Point mutations in a nanobody designed against a bacterial nucleotidyltransferase domain protein

The target is a bacterial protein containing a nucleotidyltransferase domain, and the binder is a nanobody (VHH). Residues are numbered sequentially along each chain, without an antibody numbering scheme.

Target sequence: MPELQVEPKDLRIIQRILRTLVPGMEVWAFGSRVHGENLKPFSDLDLVVISPVPLPCLQMLDLKEAFTESDLPFKVDLLDWSTLGESFRKKIAQSYLVVQLS

Starting nanobody: QVQLQESGGGLVQAGGSLRLSCAASGSTSGINGMGWYRQAPGKQRELVAAIITLRITVYANSVKGRFTISRDNAANTVYLQMNSLKPEDTAVYYCNVKIVRSLVYLEDYWGQGTQVTVSS

The two are predicted to dock like this:
């Protein structure tokens, strides 16, 4: 069973930020911390907010800033599902984990 | 435990149609996505189509416009309508159900596979 490759303390930081700034929205993790391929200790964490419409610019900015200012030992790449191309959406859909439910 | 019952595969001539179905039963609370993958001889298994939370659909480029995925939520059943079939669609098709048991813990369930053979 795939598991998100982050430490429990870091997962709590991630979940707290998401619950605060995008409450009630589904968020997925994808990329190397999900599939494990080419994973390194400081690999970025890839997250996507599963939004039916584009998130307000300020909401996305606040979310990105919160991750930048956090104690996480890696960078977080934050994406908005509604702004992604079909090819990328298909790639993400093949291998993801749910880090927040709506 | 989740059990998947697949049906609808078989032999069809090019240009024909088939409809696959897959019913999920058992501990089905928490279904996040349902879909179909296929694997042709000598190739890796690839995503064909999926329906995910909020009714998001994804399709492989090679089937877009020809295949349609749909879901009956009350019956926990996913369907794949395959039209304008081509010999390159020949593969074993696997039903996949993704279940969120808890956050960051996702279970994948796979069907036994059903053969689809498209003759020219």

The site centers on the target's C-terminal region, where a helix bearing E86, K90, A93 and Q94 leads through Y96 into a strand containing V98 and V99. In the starting complex, the nanobody's CDR3 lies along this strand and reaches the target's N-terminal region. CDR2 and nearby framework residues cover the helix and target W28 and W81, while CDR1 meets target E26 and Y96.

All structures and outcomes here are predictions, and none has been tested by experiment. Each mutant carries one mutation in the nanobody and is compared with the parent sequence, the best design up to that point.

Y to V at position 105, in CDR3, is computed to be strongly favorable. The tyrosine rests against target M1, whereas the valine has no persistent contact. Elsewhere, framework Y37 now touches target Q94, and framework L47 forms a backbone hydrogen bond with it. Removing the bulky ring may let the nanobody settle closer to the helix. V105 enters the parent sequence.

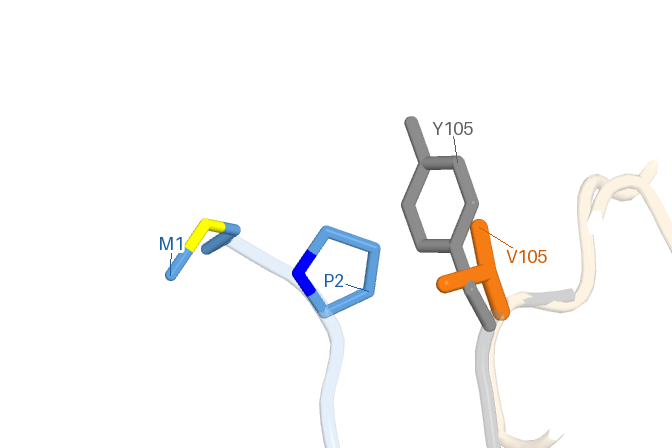
Y to V at nanobody position 105 near target M1 and P2, with the old side chain in gray, the new one in orange and target residues in blue. Dashes in these pictures mark polar contacts in a single prediction; a bond that most other predictions lack is treated as absent in the text.

For L to Y at position 103, also in CDR3, the computed effect is strongly unfavorable. The leucine lies across target V98, V99, Q100 and L101, a largely nonpolar stretch suited to an aliphatic side chain. The mutant has no reliably placed complex, so its contacts are unknown, but a rigid ring may be too large here.

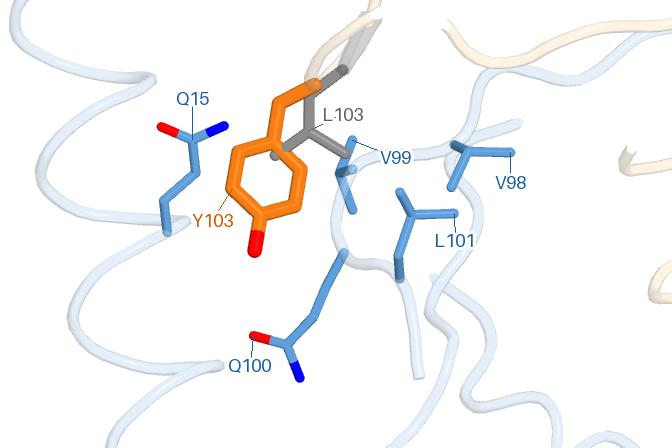
L to Y at position 103, shown with target Q15, V98, V99, Q100 and L101.

In CDR2, V to Y at position 58 is computed to be highly unfavorable. The valine sits against target W81 and K90. The tyrosine keeps K90, reaches R89 and hydrogen-bonds to E86, but leaves W81. Nanobody I56 and N61 gain contacts, while L47 loses its hold on target Q94. The larger residue appears to shift the nanobody along the helix, at a cost the new contacts do not repay.

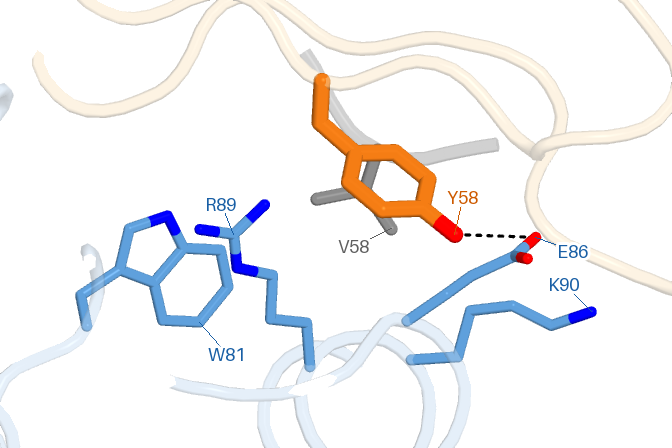
V to Y at position 58, beside target W81, E86, R89 and K90.

The CDR1 mutation N to K at position 32 has a large unfavorable effect in the computation. The asparagine hydrogen-bonds to both target E26 and Y96. Although lysine might be expected to pair with the glutamate, the mutant cannot be positioned with confidence. Its longer chain probably cannot reproduce the short amide's bridge.

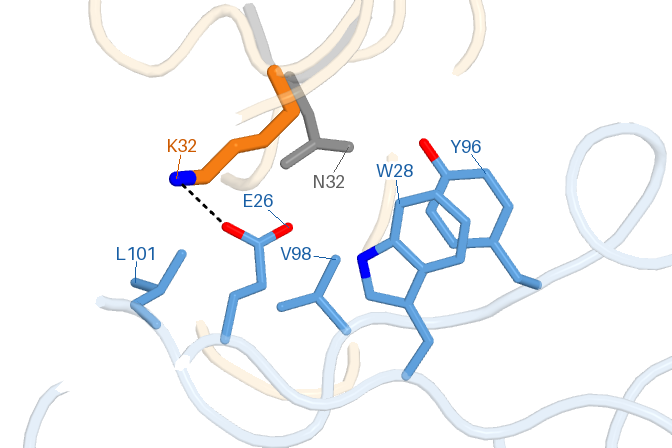
N to K at position 32, with target E26, W28, Y96, V98 and L101.

N to M at position 32 is likewise computed to be strongly unfavorable, again without a dependable binding geometry. Methionine is uncharged and poorly suited to replacing the hydrogen bonds to target E26 and Y96. Together with the lysine result, this suggests that the position needs a compact polar group.

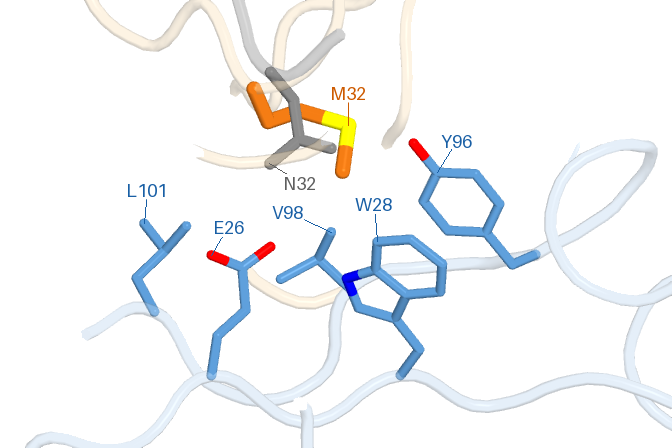
N to M at position 32 among target E26, W28, Y96, V98 and L101.

Next door, G to E at position 33 is computed to be unfavorable. The glycine makes no lasting contact, and the glutamate adds a hydrogen bond to target Y96, while the backbone bond from nanobody L47 to target Q94 disappears. Placing a charge in a confined space may cost more than one hydrogen bond returns.

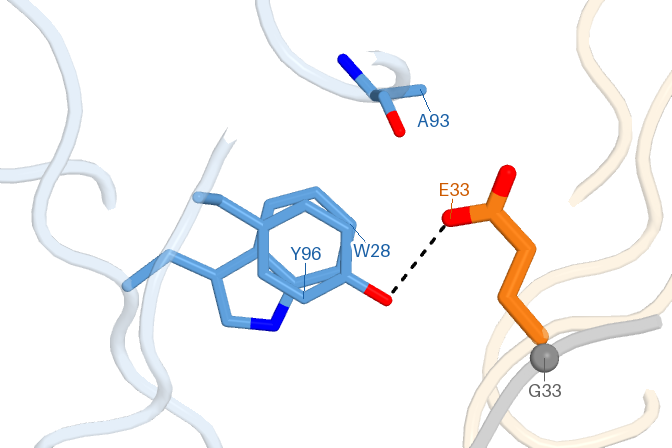
G to E at position 33, near target W28, A93 and Y96.

The computed outcome of L to F at position 103 is highly unfavorable. The leucine's fit along target V98 to L101 gives way to an uncertain pose. Since phenylalanine lacks tyrosine's hydroxyl and fares similarly, the ring's size or shape is the likelier problem.

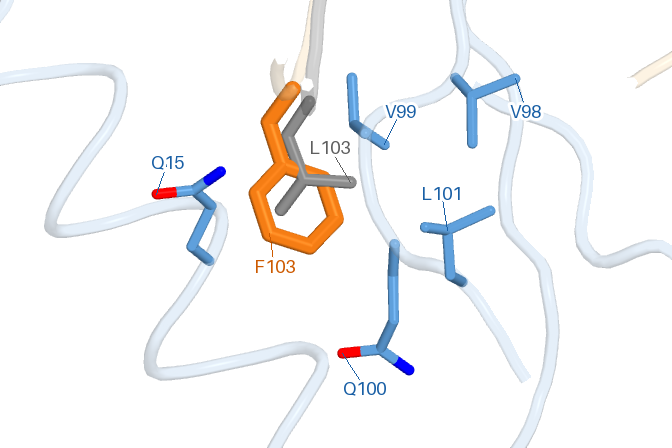
L to F at position 103, with target Q15 and V98 through L101.

V to T at position 105 is computed to be unfavorable. Unlike the valine, the threonine touches target M1, and the backbone bond between nanobody L47 and target Q94 is lost. The two side chains are nearly the same size, so polarity may matter as well as bulk. Both residues that contact M1 from this position do worse than the one that does not.

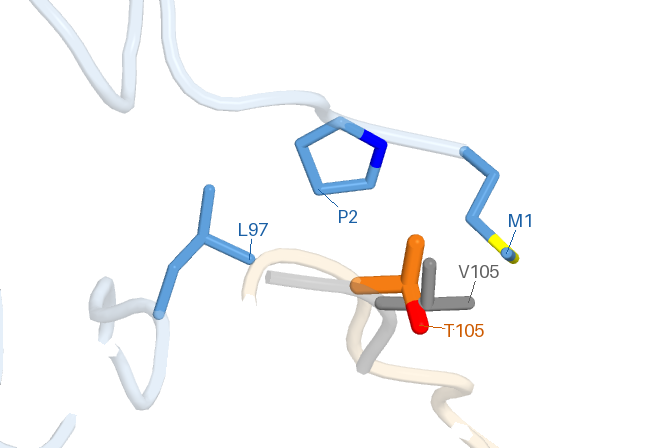
V to T at position 105, next to target M1, P2 and L97.

With L to T at position 103, the computed change is unfavorable, though less so than with the aromatic residues. The threonine retains target V99 and L101 but loses V98 and Q100. A small residue apparently fits, but its hydroxyl may be a poor match for this nonpolar surface.

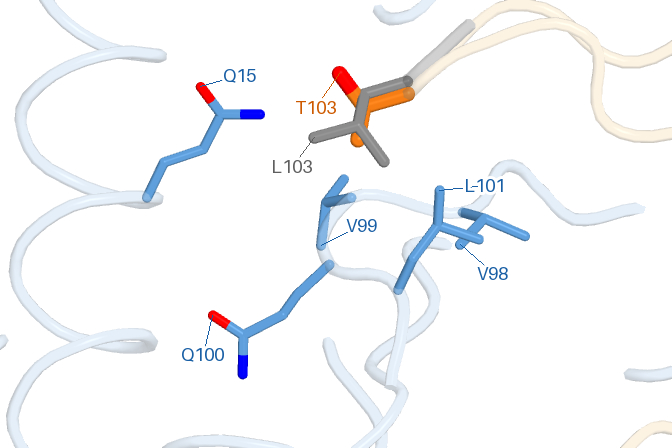
L to T at position 103, facing target Q15, V98, V99, Q100 and L101.

At position 104 in CDR3, V to F is computed to be unfavorable. The valine nestles among target L4, L11 and V99, and its backbone hydrogen-bonds to the backbone of target V98. The phenylalanine preserves all of this and also reaches target Q15. No lost contact accounts for the decline, although the ring may crowd the patch.

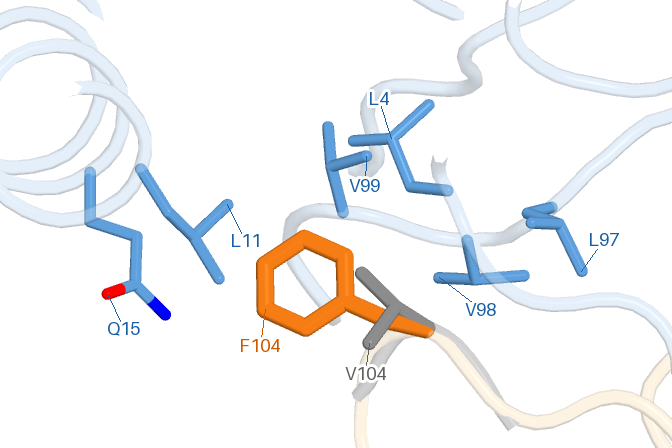
V to F at position 104, with target L4, L11, Q15, L97, V98 and V99.

I to L at position 52, in CDR2, is computed to be favorable. Both isomers lie against target W28. Nanobody V58 gains a contact with target R89, and the backbone bond from L47 to target Q94 is lost, so that bond is evidently not required for a good outcome. The contacts do not clearly explain the gain, but leucine's more distant branch point may suit the tryptophan ring better. L52 joins V105 in the parent sequence.

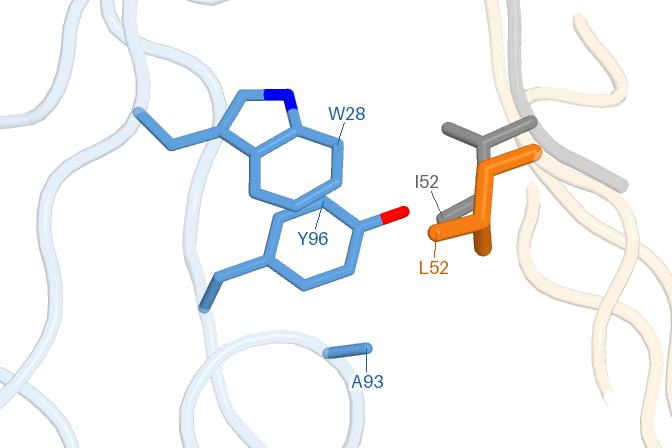
I to L at position 52, alongside target W28, A93 and Y96.

L to V at position 103 is computed to be essentially neutral, and the parent sequence keeps its leucine. Of the target stretch from V98 to L101, the valine touches only V99. It nevertheless matches leucine, which the similarly sized threonine does not, suggesting that aliphatic character matters more here than the extent of contact.

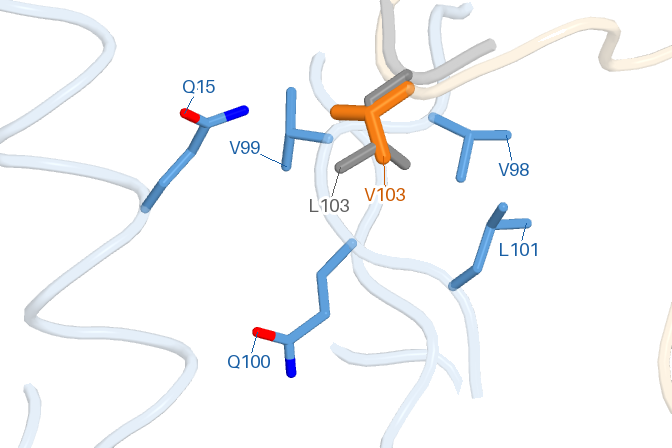
L to V at position 103, shown against target Q15 and V98 through L101.

The computation finds K to R at position 98, in CDR3, strongly unfavorable. The lysine lies against target Y96. The arginine keeps that contact and adds a hydrogen bond to the backbone of target A93, and nanobody L54 picks up target I50. However, nanobody Y37 leaves target Q94, and V58 leaves target W81 and R89. Although the charge is conserved, the broader guanidinium group seems to unseat the nanobody from the helix.

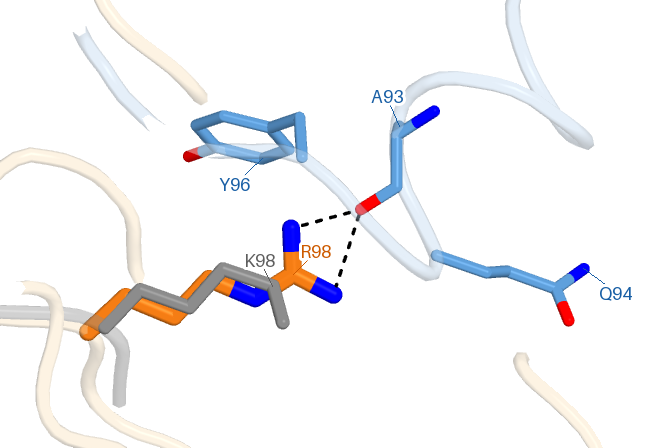
K to R at position 98, with target A93, Q94 and Y96.

V to Y at position 104 is computed to be unfavorable. In this parent sequence, the valine touches target L11 and V99 and pairs with the backbone of target V98. The tyrosine keeps these, reaches target L4 and Q15, and hydrogen-bonds to Q15 and the V99 backbone. The bond from nanobody L47 to target Q94 also returns. As with phenylalanine, added contacts accompany a poorer result, perhaps because a ring strains the neighboring backbone pairing.

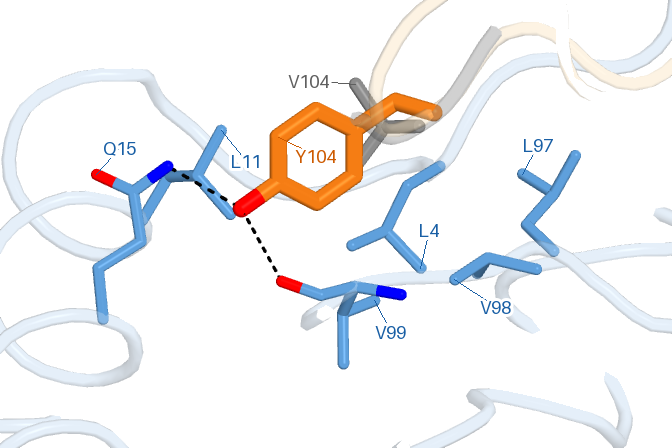
V to Y at position 104, surrounded by target L4, L11, Q15, L97, V98 and V99.

For L to W at position 52, the computed effect is favorable. The leucine touches only target W28, whereas the tryptophan spans W28, A93 and Y96 and hydrogen-bonds to Y96. Nanobody R55 gains target P52, and I56 gains target I50 and P52, while T53 lets go of target E26. The indole appears to fill an aromatic-lined space that neither aliphatic residue fully occupies. W52 is carried into the parent sequence.

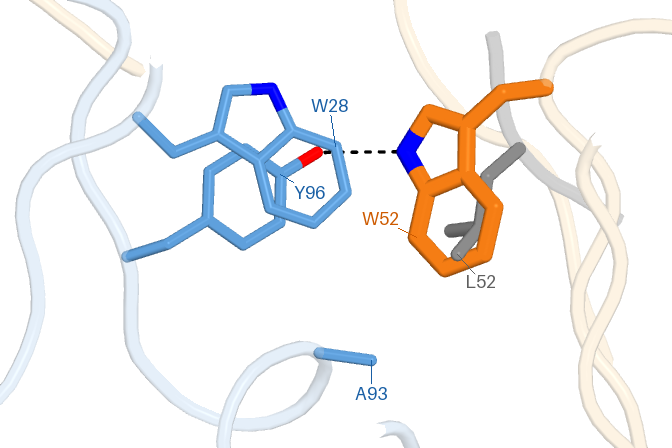
L to W at position 52, with target W28, A93 and Y96.

Also in CDR2, I to E at position 56 is computed to be strongly unfavorable. The isoleucine fits against a hydrophobic cluster of target I50, P52 and W81, and the mutant yields no trustworthy pose. Burying a carboxylate against these residues would probably strip its water without supplying a partner charge.

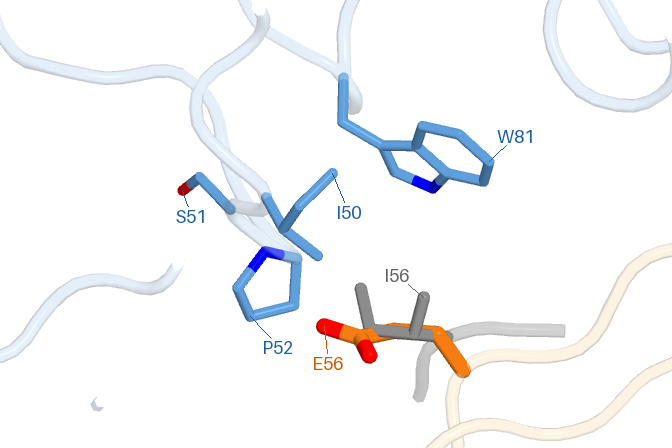
I to E at position 56, laid onto the parent's pose with target I50, S51, P52 and W81.

L to D at position 103 carries a large unfavorable computed effect. The leucine's contacts with target V98 to L101 have no definite counterpart, because the complex is no longer confidently predicted. Aspartate is close to leucine in size, so its charge is the likely cause, consistent with the milder penalty for polar threonine.

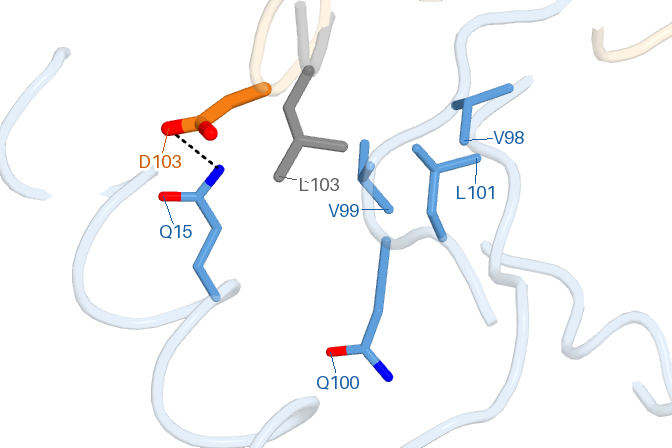
L to D at position 103, near target Q15, V98, V99, Q100 and L101.

L to F at position 106, in CDR3, is computed to be highly unfavorable. The leucine leans on target Y96, and although phenylalanine could in principle stack with that ring, the mutant's placement is unresolved. Space may be limited, since nanobody N32, W52 and K98 also converge on Y96.

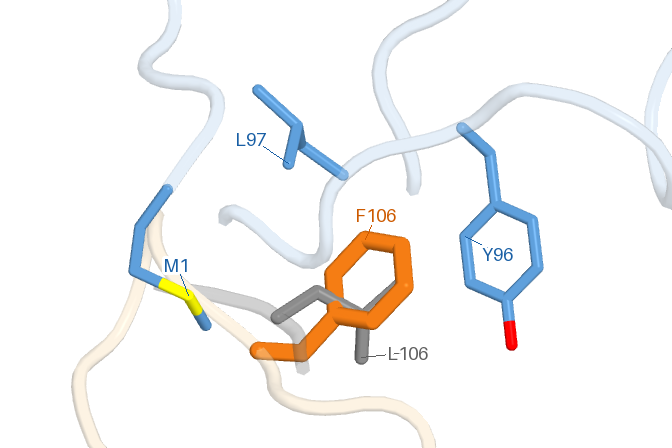
L to F at position 106, beside target M1, Y96 and L97.

The best design overall differs from the start by Y to V at position 105 and I to W at position 52, the latter reached through leucine. It is computed to be far more favorable than the starting nanobody, and its interface is predicted with confidence.

Final nanobody: QVQLQESGGGLVQAGGSLRLSCAASGSTSGINGMGWYRQAPGKQRELVAAIWTLRITVYANSVKGRFTISRDNAANTVYLQMNSLKPEDTAVYYCNVKIVRSLVVLEDYWGQGTQVTVSS

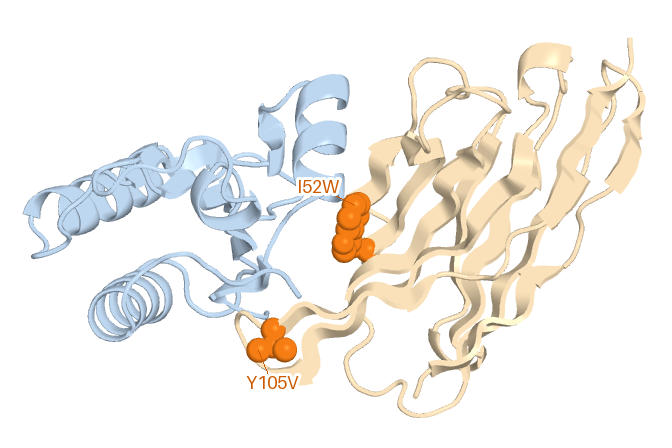
The whole final complex, with the target in pale blue, the nanobody in pale orange and side chains that differ from the start as orange spheres.

Against this target, the predictions favor a binder that surrounds target Y96 with a large aromatic residue at position 52, a short hydrogen-bonding amide at 32, lysine at 98 and leucine at 106, with glycine retained at 33. Along the target's C-terminal strand, they favor leucine or valine at binder position 103, valine at 104 with its backbone paired to target V98, and a small nonpolar residue at 105. Aliphatic side chains at binder positions 56 and 58 cover target W81 and its neighbors. The modelled salt bridge from framework K64 to target E86 is present in both the starting and final designs, but no mutant tests it.

The predictions disfavor aromatic rings at binder positions 58 and 103 to 106, acidic residues at 33, 56 and 103, threonine at 103 or 105, longer side chains at 32 and arginine at 98. Extra hydrogen bonds and contacts often accompany poorer computed outcomes, and among the positions tested, only 52 benefits from added bulk.